Redesigning a minibinder against a BadM/Rrf2 family transcriptional regulator

Our target is a transcriptional regulator of the BadM/Rrf2 family, with this sequence: MMISTRGRYALRVMLDLAEHNNGEYISLKEIADRQEISRKYLEGIMTVLSKAHLVDSSSGKTGGYRLVKPAEEYPVGDILRTVENDMIPVACMGESEAKCTRADKCYTMPFWMGLSRVIDNYLDSHTLKSLLEEGHREHCTCCNEFQKHAET

We start from this minibinder of 72 residues: GYTLAYFRRERNIYRRELRRLQRDYRKYRRQIRRNPGNTAAKSNAYNAKRRIRLHRRMIRIYSELIRAKLRQ

A model of the two together, with the target as the first chain:
């Protein structure tokens, strides 16, 4: 599985920030309540996003998180690569390629590289803004299933 | 099968994208130098650097595939 729960939740959080973006910081509690994600789990995600300069953070009573640039300047691929490490089909293409022998001995390597390019192109052709626009036109029921589960 | 021409074409695509990413990275670095508080430029530089690393790795792998093909 290439996209984990962490990746899906990171996208939901970034979309939440984009949808409520008025320049003000949005509290962790507010994001957690709207997205029905535990504060502890959300804290971990926000730490990674902040260290990657994808969100701006502020401490204190009026603190929280906000986007650092317009929603159209956030390719989905940049968000997912931040929280999932590499977005590669097989481990032997990654930076920790100790398991893979030389590329010339792996007859399927060209196939995996082609798949990786398709995935990267797809993820990078969508932005937070494009996802928001699609979401407003269509009602996604898959997220509702997770929200129902999280209330128990 | 995959041909030598295919590997060369794919590597060239990554090389062109790499050159573009390197220009963007230098641009974002200048923006940060002029204003160290520019969080958008920091975000863009971070992501560009990550993409540069990926593109260099893909170029390396295609170069290895090309070398293997030439030995056949």
């Amino acid at each position: 599985m290439m996209i984990s729960t962490r990746g899906r939740y990171a996208l939901r959080v970034m979309l939440d920030l984009a949808e409520h973006n008025n320049g003000e910081y949005i509290s962790l509690k507010e994001i957690a309540d709207r997205q029905e994600i535990s504060r502890k789990y959300l804290e971990g995600i926000m730490t990674v996003l902040s260290k990657a300069h994808l969100v701006d953070s502020s401490s204190g009573k009026t603190g929280g998180y906000r986007l650092v640039k317009p929603a159209e300047e956030y390719p989905v691929g940049d968000i997912l690569r931040t929280v999932e490490n590499d977005m590669i089909p097989v481990a032997c293409m990654g930076e920790s390629e100790a398991k893979c022998t030389r590329a010339d001995k792996c007859y399927t390597m060209p196939f995996w590289m082609g798949l990786s390019r398709v995935i990267d192109n797809y993820l990078d052709s969508h932005t937070l803004k494009s996802l928001l626009e699609e979401g407003h036109r269509e009602h996604c029921t898959c997220c509702n299933e997770f929200q129902k589960h999280a209330e128990t | 099968g995959y041909t030598l021409a295919y590997f060369r074409r794919e590597r060239n695509i990554y090389r062109r994208e790499l050159r573009r990413l390197q220009r963007d990275y230098r641009k974002y670095r200048r923006q940060i130098r002029r204003n160290p508080g520019n969080t958008a430029a920091k975000s863009n530089a971070y992501n560009a650097k990550r993409r540069i690393r990926l593109h260099r790795r893909m170029i390396r792998i295609y170069s290895e595939l090309i070398r293997a093909k030439l030995r056949q």

Nothing here has been measured; every structure and every effect on binding is a computational prediction.

Trial 1 makes two mutations in the binder, F7W and K42R. For this pair, predicted binding to the target is lower than for the starting design. In the binder's first helix, Phe7 rests against the target's Pro110, and the larger tryptophan does the same. In the second helix, Lys42 lies against the target's His53, which the arginine only grazes. The binder's Tyr2 gains a contact with the target's Phe111, but evidently that isn't enough. We can't tell which mutation does the damage, and we keep neither.

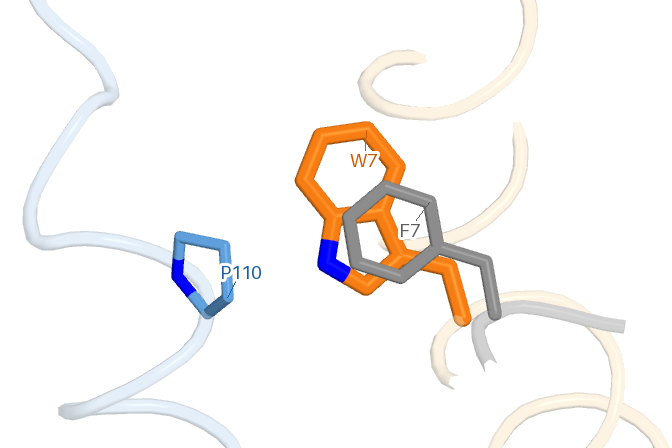
F7W beside the target's Pro110, with the old side chain in gray, the new one in orange and the target in blue. These views use one predicted model apiece and draw its polar contacts as dashes; the text goes by what most predictions agree on, which may be fewer bonds.

Trial 2 pairs Y2F with E64A. Think of this as a neutral change for predicted binding. The binder's Tyr2 sits in a loop, against the target's Pro110. Phenylalanine, the same ring without its hydroxyl, holds that contact and reaches the target's Phe111 as well. Position 64, in the binder's second helix, has no stable partner as either glutamate or alanine. The hydroxyl and the acid both seem dispensable, and we stay with the starting design.

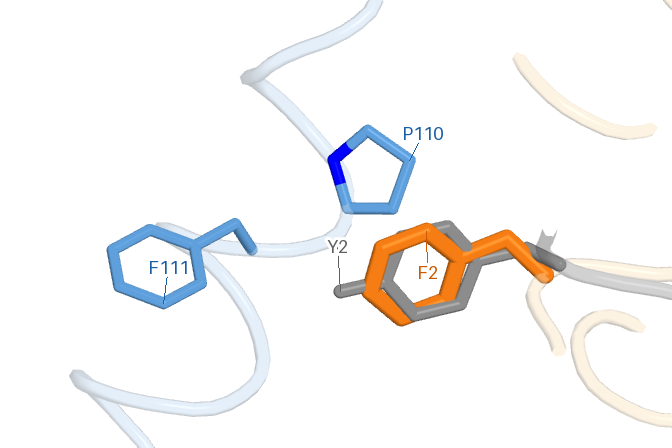
Y2F with the target's Pro110 and Phe111.

Trial 3 is Y2R. Its modelled effect on binding, judged against the best design so far, is a reduction. Arginine still meets the target's Pro110, but a flexible, charged chain is probably a poorer match for proline's nonpolar ring than a flat aromatic face. Elsewhere, the binder's Tyr14 and Lys42 lose their contacts with the target's Arg117 and His53, respectively. The tyrosine stays.

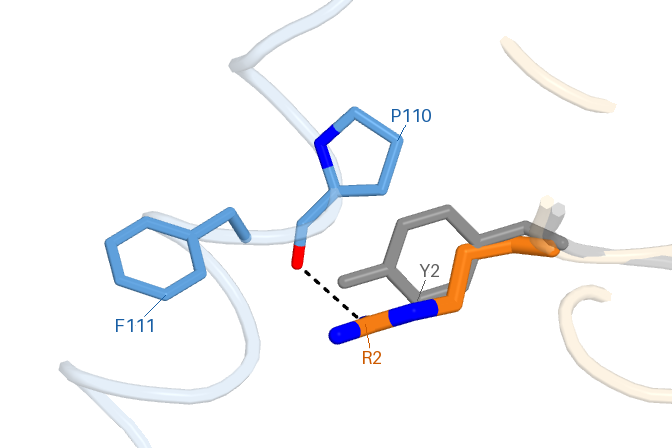
Y2R with the target's Pro110 and Phe111.

Trial 4 is E10M, in the binder's first helix. This variant is predicted to engage the target more strongly than the best design so far does. The contacts don't explain why, since glutamate and methionine alike only brush the target's Arg117. We might even have expected an acid to be the better neighbor for an arginine. Methionine generally sits well in helices, so the benefit could lie within the binder, but that is a guess. We carry E10M forward.

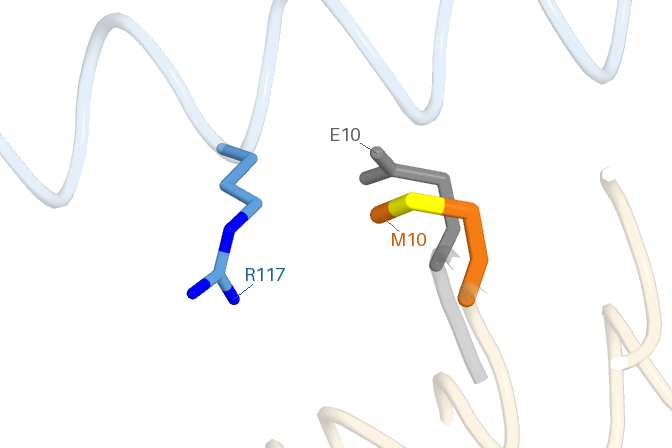
E10M near the target's Arg117.

Trial 5 is R50K, in the second helix. Going by the prediction, this variant probably binds about as strongly as the E10M design. The binder's Arg50 donates hydrogen bonds to the target's backbone at Arg81 and Asn85. Lysine gives up the bond to Asn85, but keeps the one to Arg81 and also leans against that residue. Either long, positively charged donor appears able to serve here, and we keep the arginine.

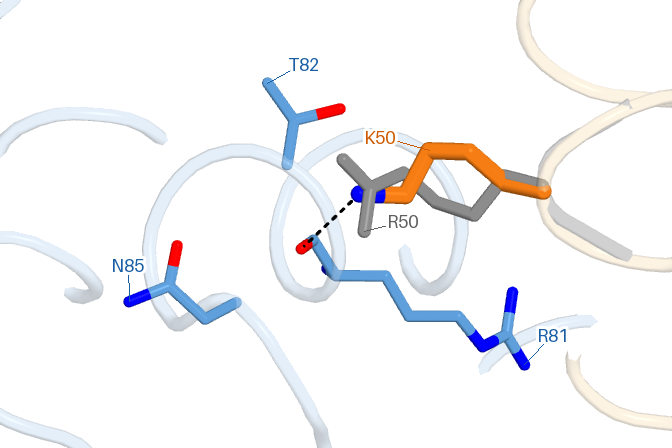
R50K with the target's Arg81, Thr82 and Asn85.

Trial 6 is Y46F. For this mutation, computed binding to the target is steady. Tyr46, in the binder's second helix, lies across the target's Ala52 and His53, and phenylalanine covers the same residues. That suggests the contact comes from the ring, with little help from the hydroxyl. The mutation is not kept.

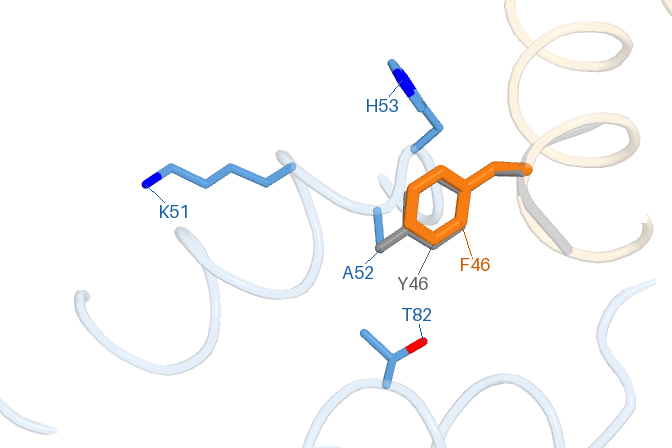
Y46F with the target's Lys51, Ala52, His53 and Thr82.

Trial 7 is E64D. Think of it as a neutral mutation for expected binding. In the current design, the binder's Glu64 just skims the target's Cys100 and Ala103. Aspartate has the same charge on a chain one carbon shorter, and makes no lasting contact at all. There was apparently little to lose, and Glu64 remains.

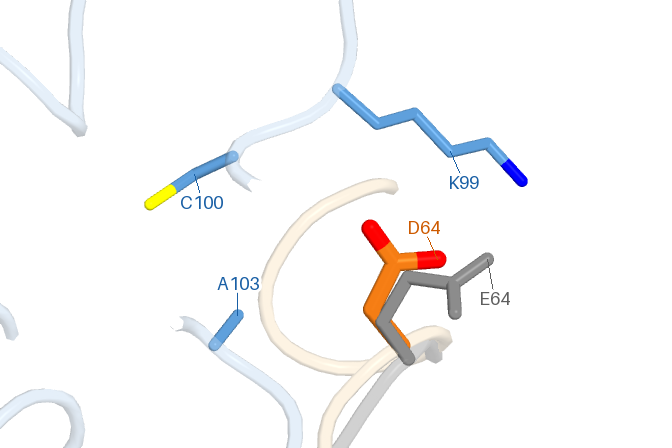
E64D with the target's Lys99, Cys100 and Ala103.

Trial 8 is S43G. Its predicted effect on binding, set against the best design so far, is neutral. That may surprise you, because Ser43, in the binder's second helix, touches the target's His53 and Lys69 and hydrogen bonds to both, to His53 through the backbone. Glycine has only a faint contact with the target's Ala52 and His53. The neighbors adjust, though. The binder's Thr39 now meets the target's His53 and its Ala40 meets the target's Val68, while its Tyr46 lets go of His53. Perhaps the gains offset the losses. We keep the serine.

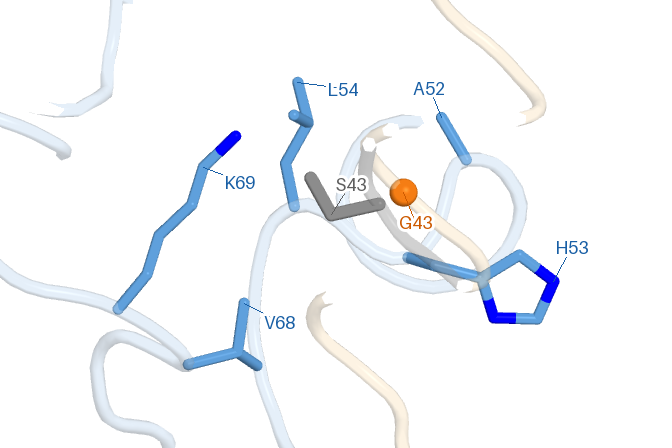
S43G with the target's Ala52, His53, Val68 and Lys69.

Trial 9 is Y2N, back in the binder's loop. This variant is modelled as engaging the target less strongly than the best design so far does. Where tyrosine rests on the target's Pro110, the small, polar asparagine finds no stable partner. A salt bridge from the binder's Arg71 to the target's Asp104 also disappears. With phenylalanine tolerated, and arginine and asparagine both worse, we can infer that position 2 prefers an aromatic ring. Tyr2 stays.

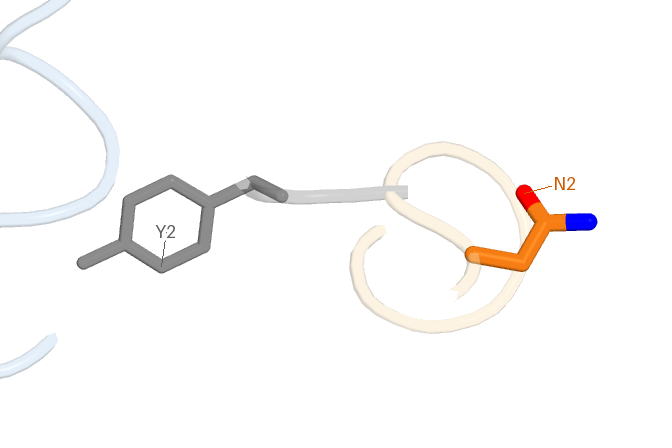
Y2N, with the old binder laid onto the new pose and no target residue near enough to draw.

Trial 10 combines E17L and R57H. By the prediction, this variant probably binds less strongly. Glu17, in the binder's first helix, forms a salt bridge with the target's Arg117, which the uncharged leucine hardly reaches. Arg57, in the second helix, forms salt bridges with the target's Asp86 and Glu95 and lies along its Gly94. Histidine, shorter and mostly neutral, preserves a hydrogen bond to the target's Met93 backbone and still touches Glu95, but the salt bridges are gone.

Other contacts shift too. The binder's Arg53 comes up against the target's Glu95, but its Asn47, Arg50 and Arg71 lose their bonds to the target's Asp78, Arg81 and Asp104, respectively. Lost charge pairing is a likely cause, though we can't divide the blame between the mutations. Both are dropped.

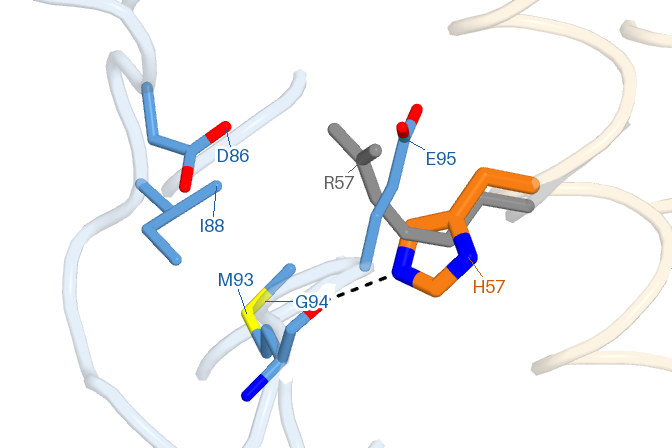
R57H with the target's Asp86, Met93, Gly94 and Glu95.

Trial 11 combines N47V and M58F, both in the second helix. For this pair, predicted binding to the target is higher. The binder's Asn47 hydrogen bonds to the target's Asp78; valine can't do that, but stays in contact. The binder's Met58 sits against the target's Met93 and Met113, and phenylalanine keeps both while extending to Ser116. Meanwhile, the binder's Arg50 gains a salt bridge to the target's Asp86, and its Arg71 loses the one to the target's Asp104. Flexible methionines fit well around an aromatic ring, so a snugger nonpolar fit is plausible, but neither mutation is tested alone. Both go forward, alongside E10M.

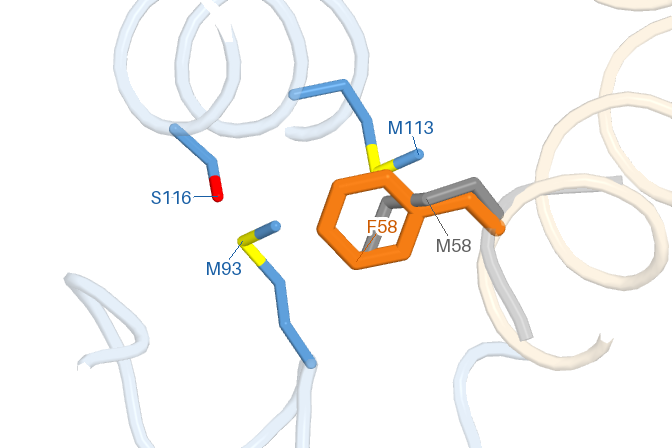
M58F with the target's Met93, Met113 and Ser116.

Trial 12 is L54R, also in the second helix. Think of it as an upgrade to predicted binding. The binder's Leu54 only grazes the target's Arg81 and Asp120. Arginine reaches further, forming salt bridges with the target's Asp86 and Asp120, and hydrogen bonds with its Ser116 and the backbone of its Asp86 and Met87. This is a polar site, rich in oxygen atoms, and arginine's broad, charged tip can serve several at once where leucine serves none. There are costs: the new side chain lies against the target's like-charged Arg81, and the binder's Arg50 loses its salt bridge to the target's Asp86. The new bonds seem to outweigh them, and L54R joins the best design so far.

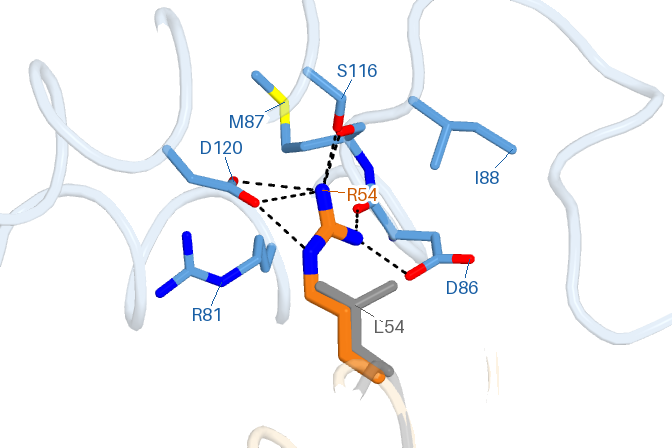
L54R with the target's Arg81, Asp86, Met87, Ser116 and Asp120.

Trial 13 returns to Y2F, this time alone. Its computed effect on binding, judged against the best design so far, is neutral. As before, phenylalanine keeps tyrosine's contact with the target's Pro110 and adds its Phe111. This supports the idea that the ring is what matters, and shows that an extra contact need not bring a gain. We keep Tyr2.

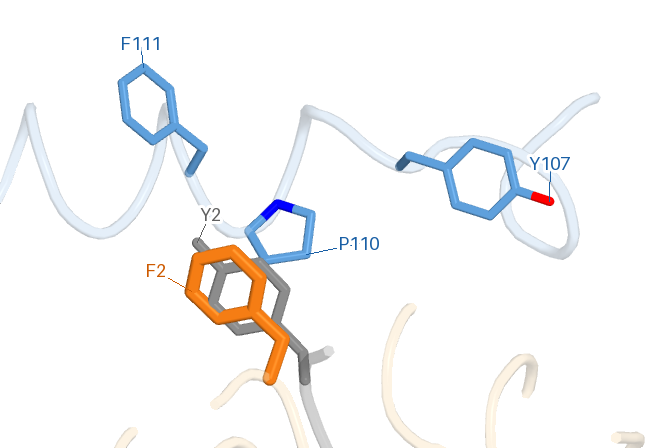
Y2F with the target's Tyr107, Pro110 and Phe111.

Trial 14 pairs A40S with I61T, both in the second helix. This variant is expected to engage the target about as strongly as the best design so far does. The binder's Ala40 lightly touches the target's Val68 and Lys69, and serine adds only a brush with Glu73. At binder position 61, threonine meets the target's Met109 and Met113, as isoleucine does. The binder's Tyr2 gains a hydrogen bond to the target's Phe111 backbone, while its Glu64 and Leu65 come away from the target's Lys99 and Met109, respectively. These changes may be minor or may cancel, and neither mutation is kept.

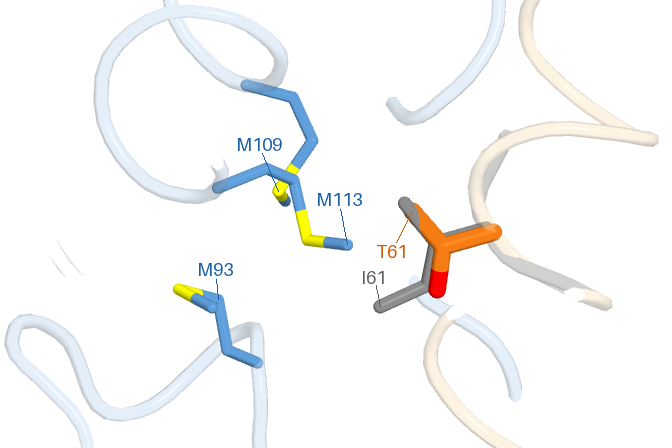
I61T with the target's Met93, Met109 and Met113.

Trial 15 combines R54K and Y62I. As modelled, this variant probably binds less strongly. Lysine at binder position 54 keeps the salt bridge to the target's Asp120 and the hydrogen bond to its Asp86 backbone. But it loses the salt bridge to Asp86 and the bonds to Met87 and Ser116. Further along the helix, isoleucine touches the target's Met113 as Tyr62 does, and elsewhere the binder's Tyr14 parts from the target's Arg117. The thinner network around the lysine is the natural suspect, although losing the ring at position 62 could matter too. Both mutations are dropped.

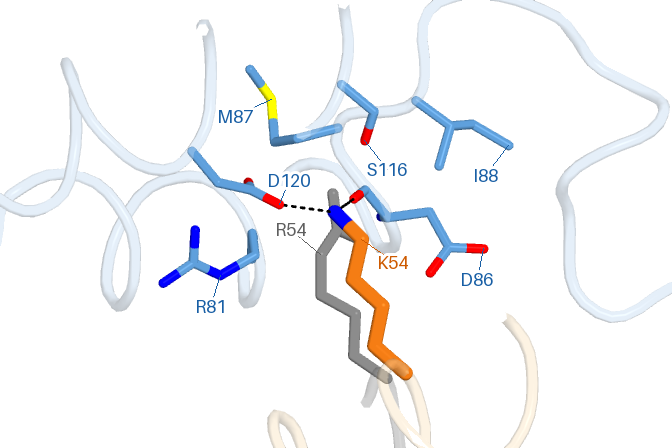
R54K with the target's Arg81, Asp86, Met87, Ser116 and Asp120.

Trial 16 is Y62W. For this mutation, predicted binding to the target holds steady. Tryptophan keeps tyrosine's contact with the target's Met113 and spreads onto Pro110. The binder's Tyr2, Arg53 and Ala68 pick up the target's Phe111, Glu95 and Asp104, respectively. Against that, the binder's Arg54 loses its hydrogen bond to the target's Asp86 backbone, and its Glu64 leaves the target's Lys99. The larger ring appears to trade some contacts for others, and Tyr62 stays.

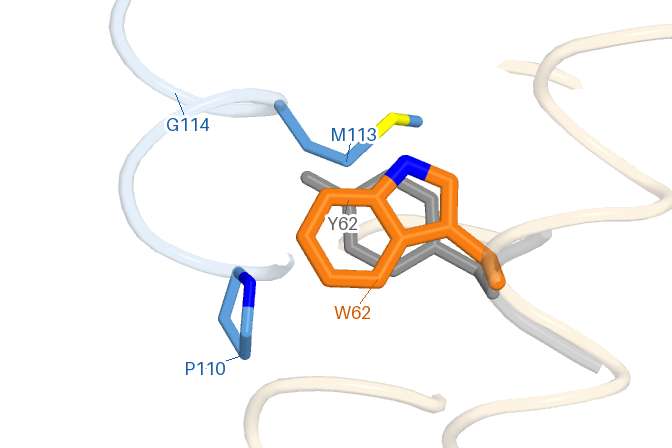
Y62W with the target's Pro110, Met113 and Gly114.

So the best design overall comes from trial 12. It carries E10M, N47V, L54R and M58F, its interface is modelled with confidence, and its predicted binding is far better than that of the starting design.

Here is its sequence: GYTLAYFRRMRNIYRRELRRLQRDYRKYRRQIRRNPGNTAAKSNAYVAKRRIRRHRRFIRIYSELIRAKLRQ

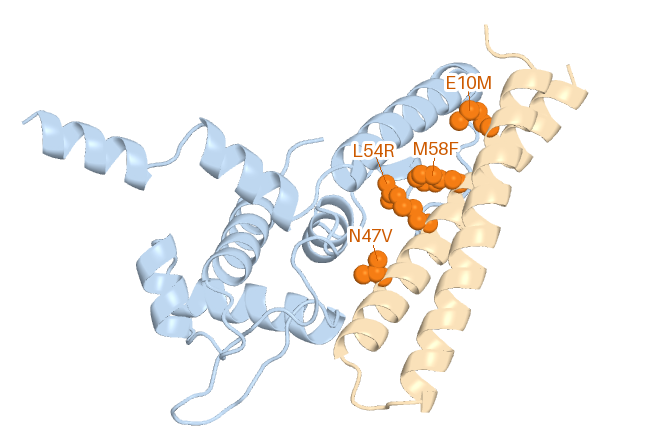
The whole final complex, with the target in pale blue, the binder in pale orange and the side chains that differ from the start as orange spheres.

What, then, does this target want from a binder? The predictions favor an interface carried mainly by the binder's second helix, with long, positive side chains facing the target's acids. The clearest case is arginine at binder position 54, reaching the target's Asp86 and Asp120 along with nearby backbone. Around it, the binder's Arg57 pairs with the target's Asp86 and Glu95, and its Arg51, never varied here, with the target's Asp78 and Asp124. Binder position 50 accepts arginine or lysine. On the first helix the charges reverse, with the binder's Glu17 facing the target's Arg117.

The predictions also favor nonpolar cover for the target's Met93, Pro110 and Met113. On the binder, that means aromatic rings at positions 2 and 62, and phenylalanine at 58 together with valine at 47. Methionine at binder position 10 helps too, for reasons the contacts don't reveal.

What they disfavor is arginine or asparagine in place of the ring at binder position 2, and the paired mutations F7W with K42R, E17L with R57H, and R54K with Y62I, the latter two of which strip away salt bridges. The modest changes tried at binder positions 40, 43, 46, 61 and 64 leave predicted binding about where it was.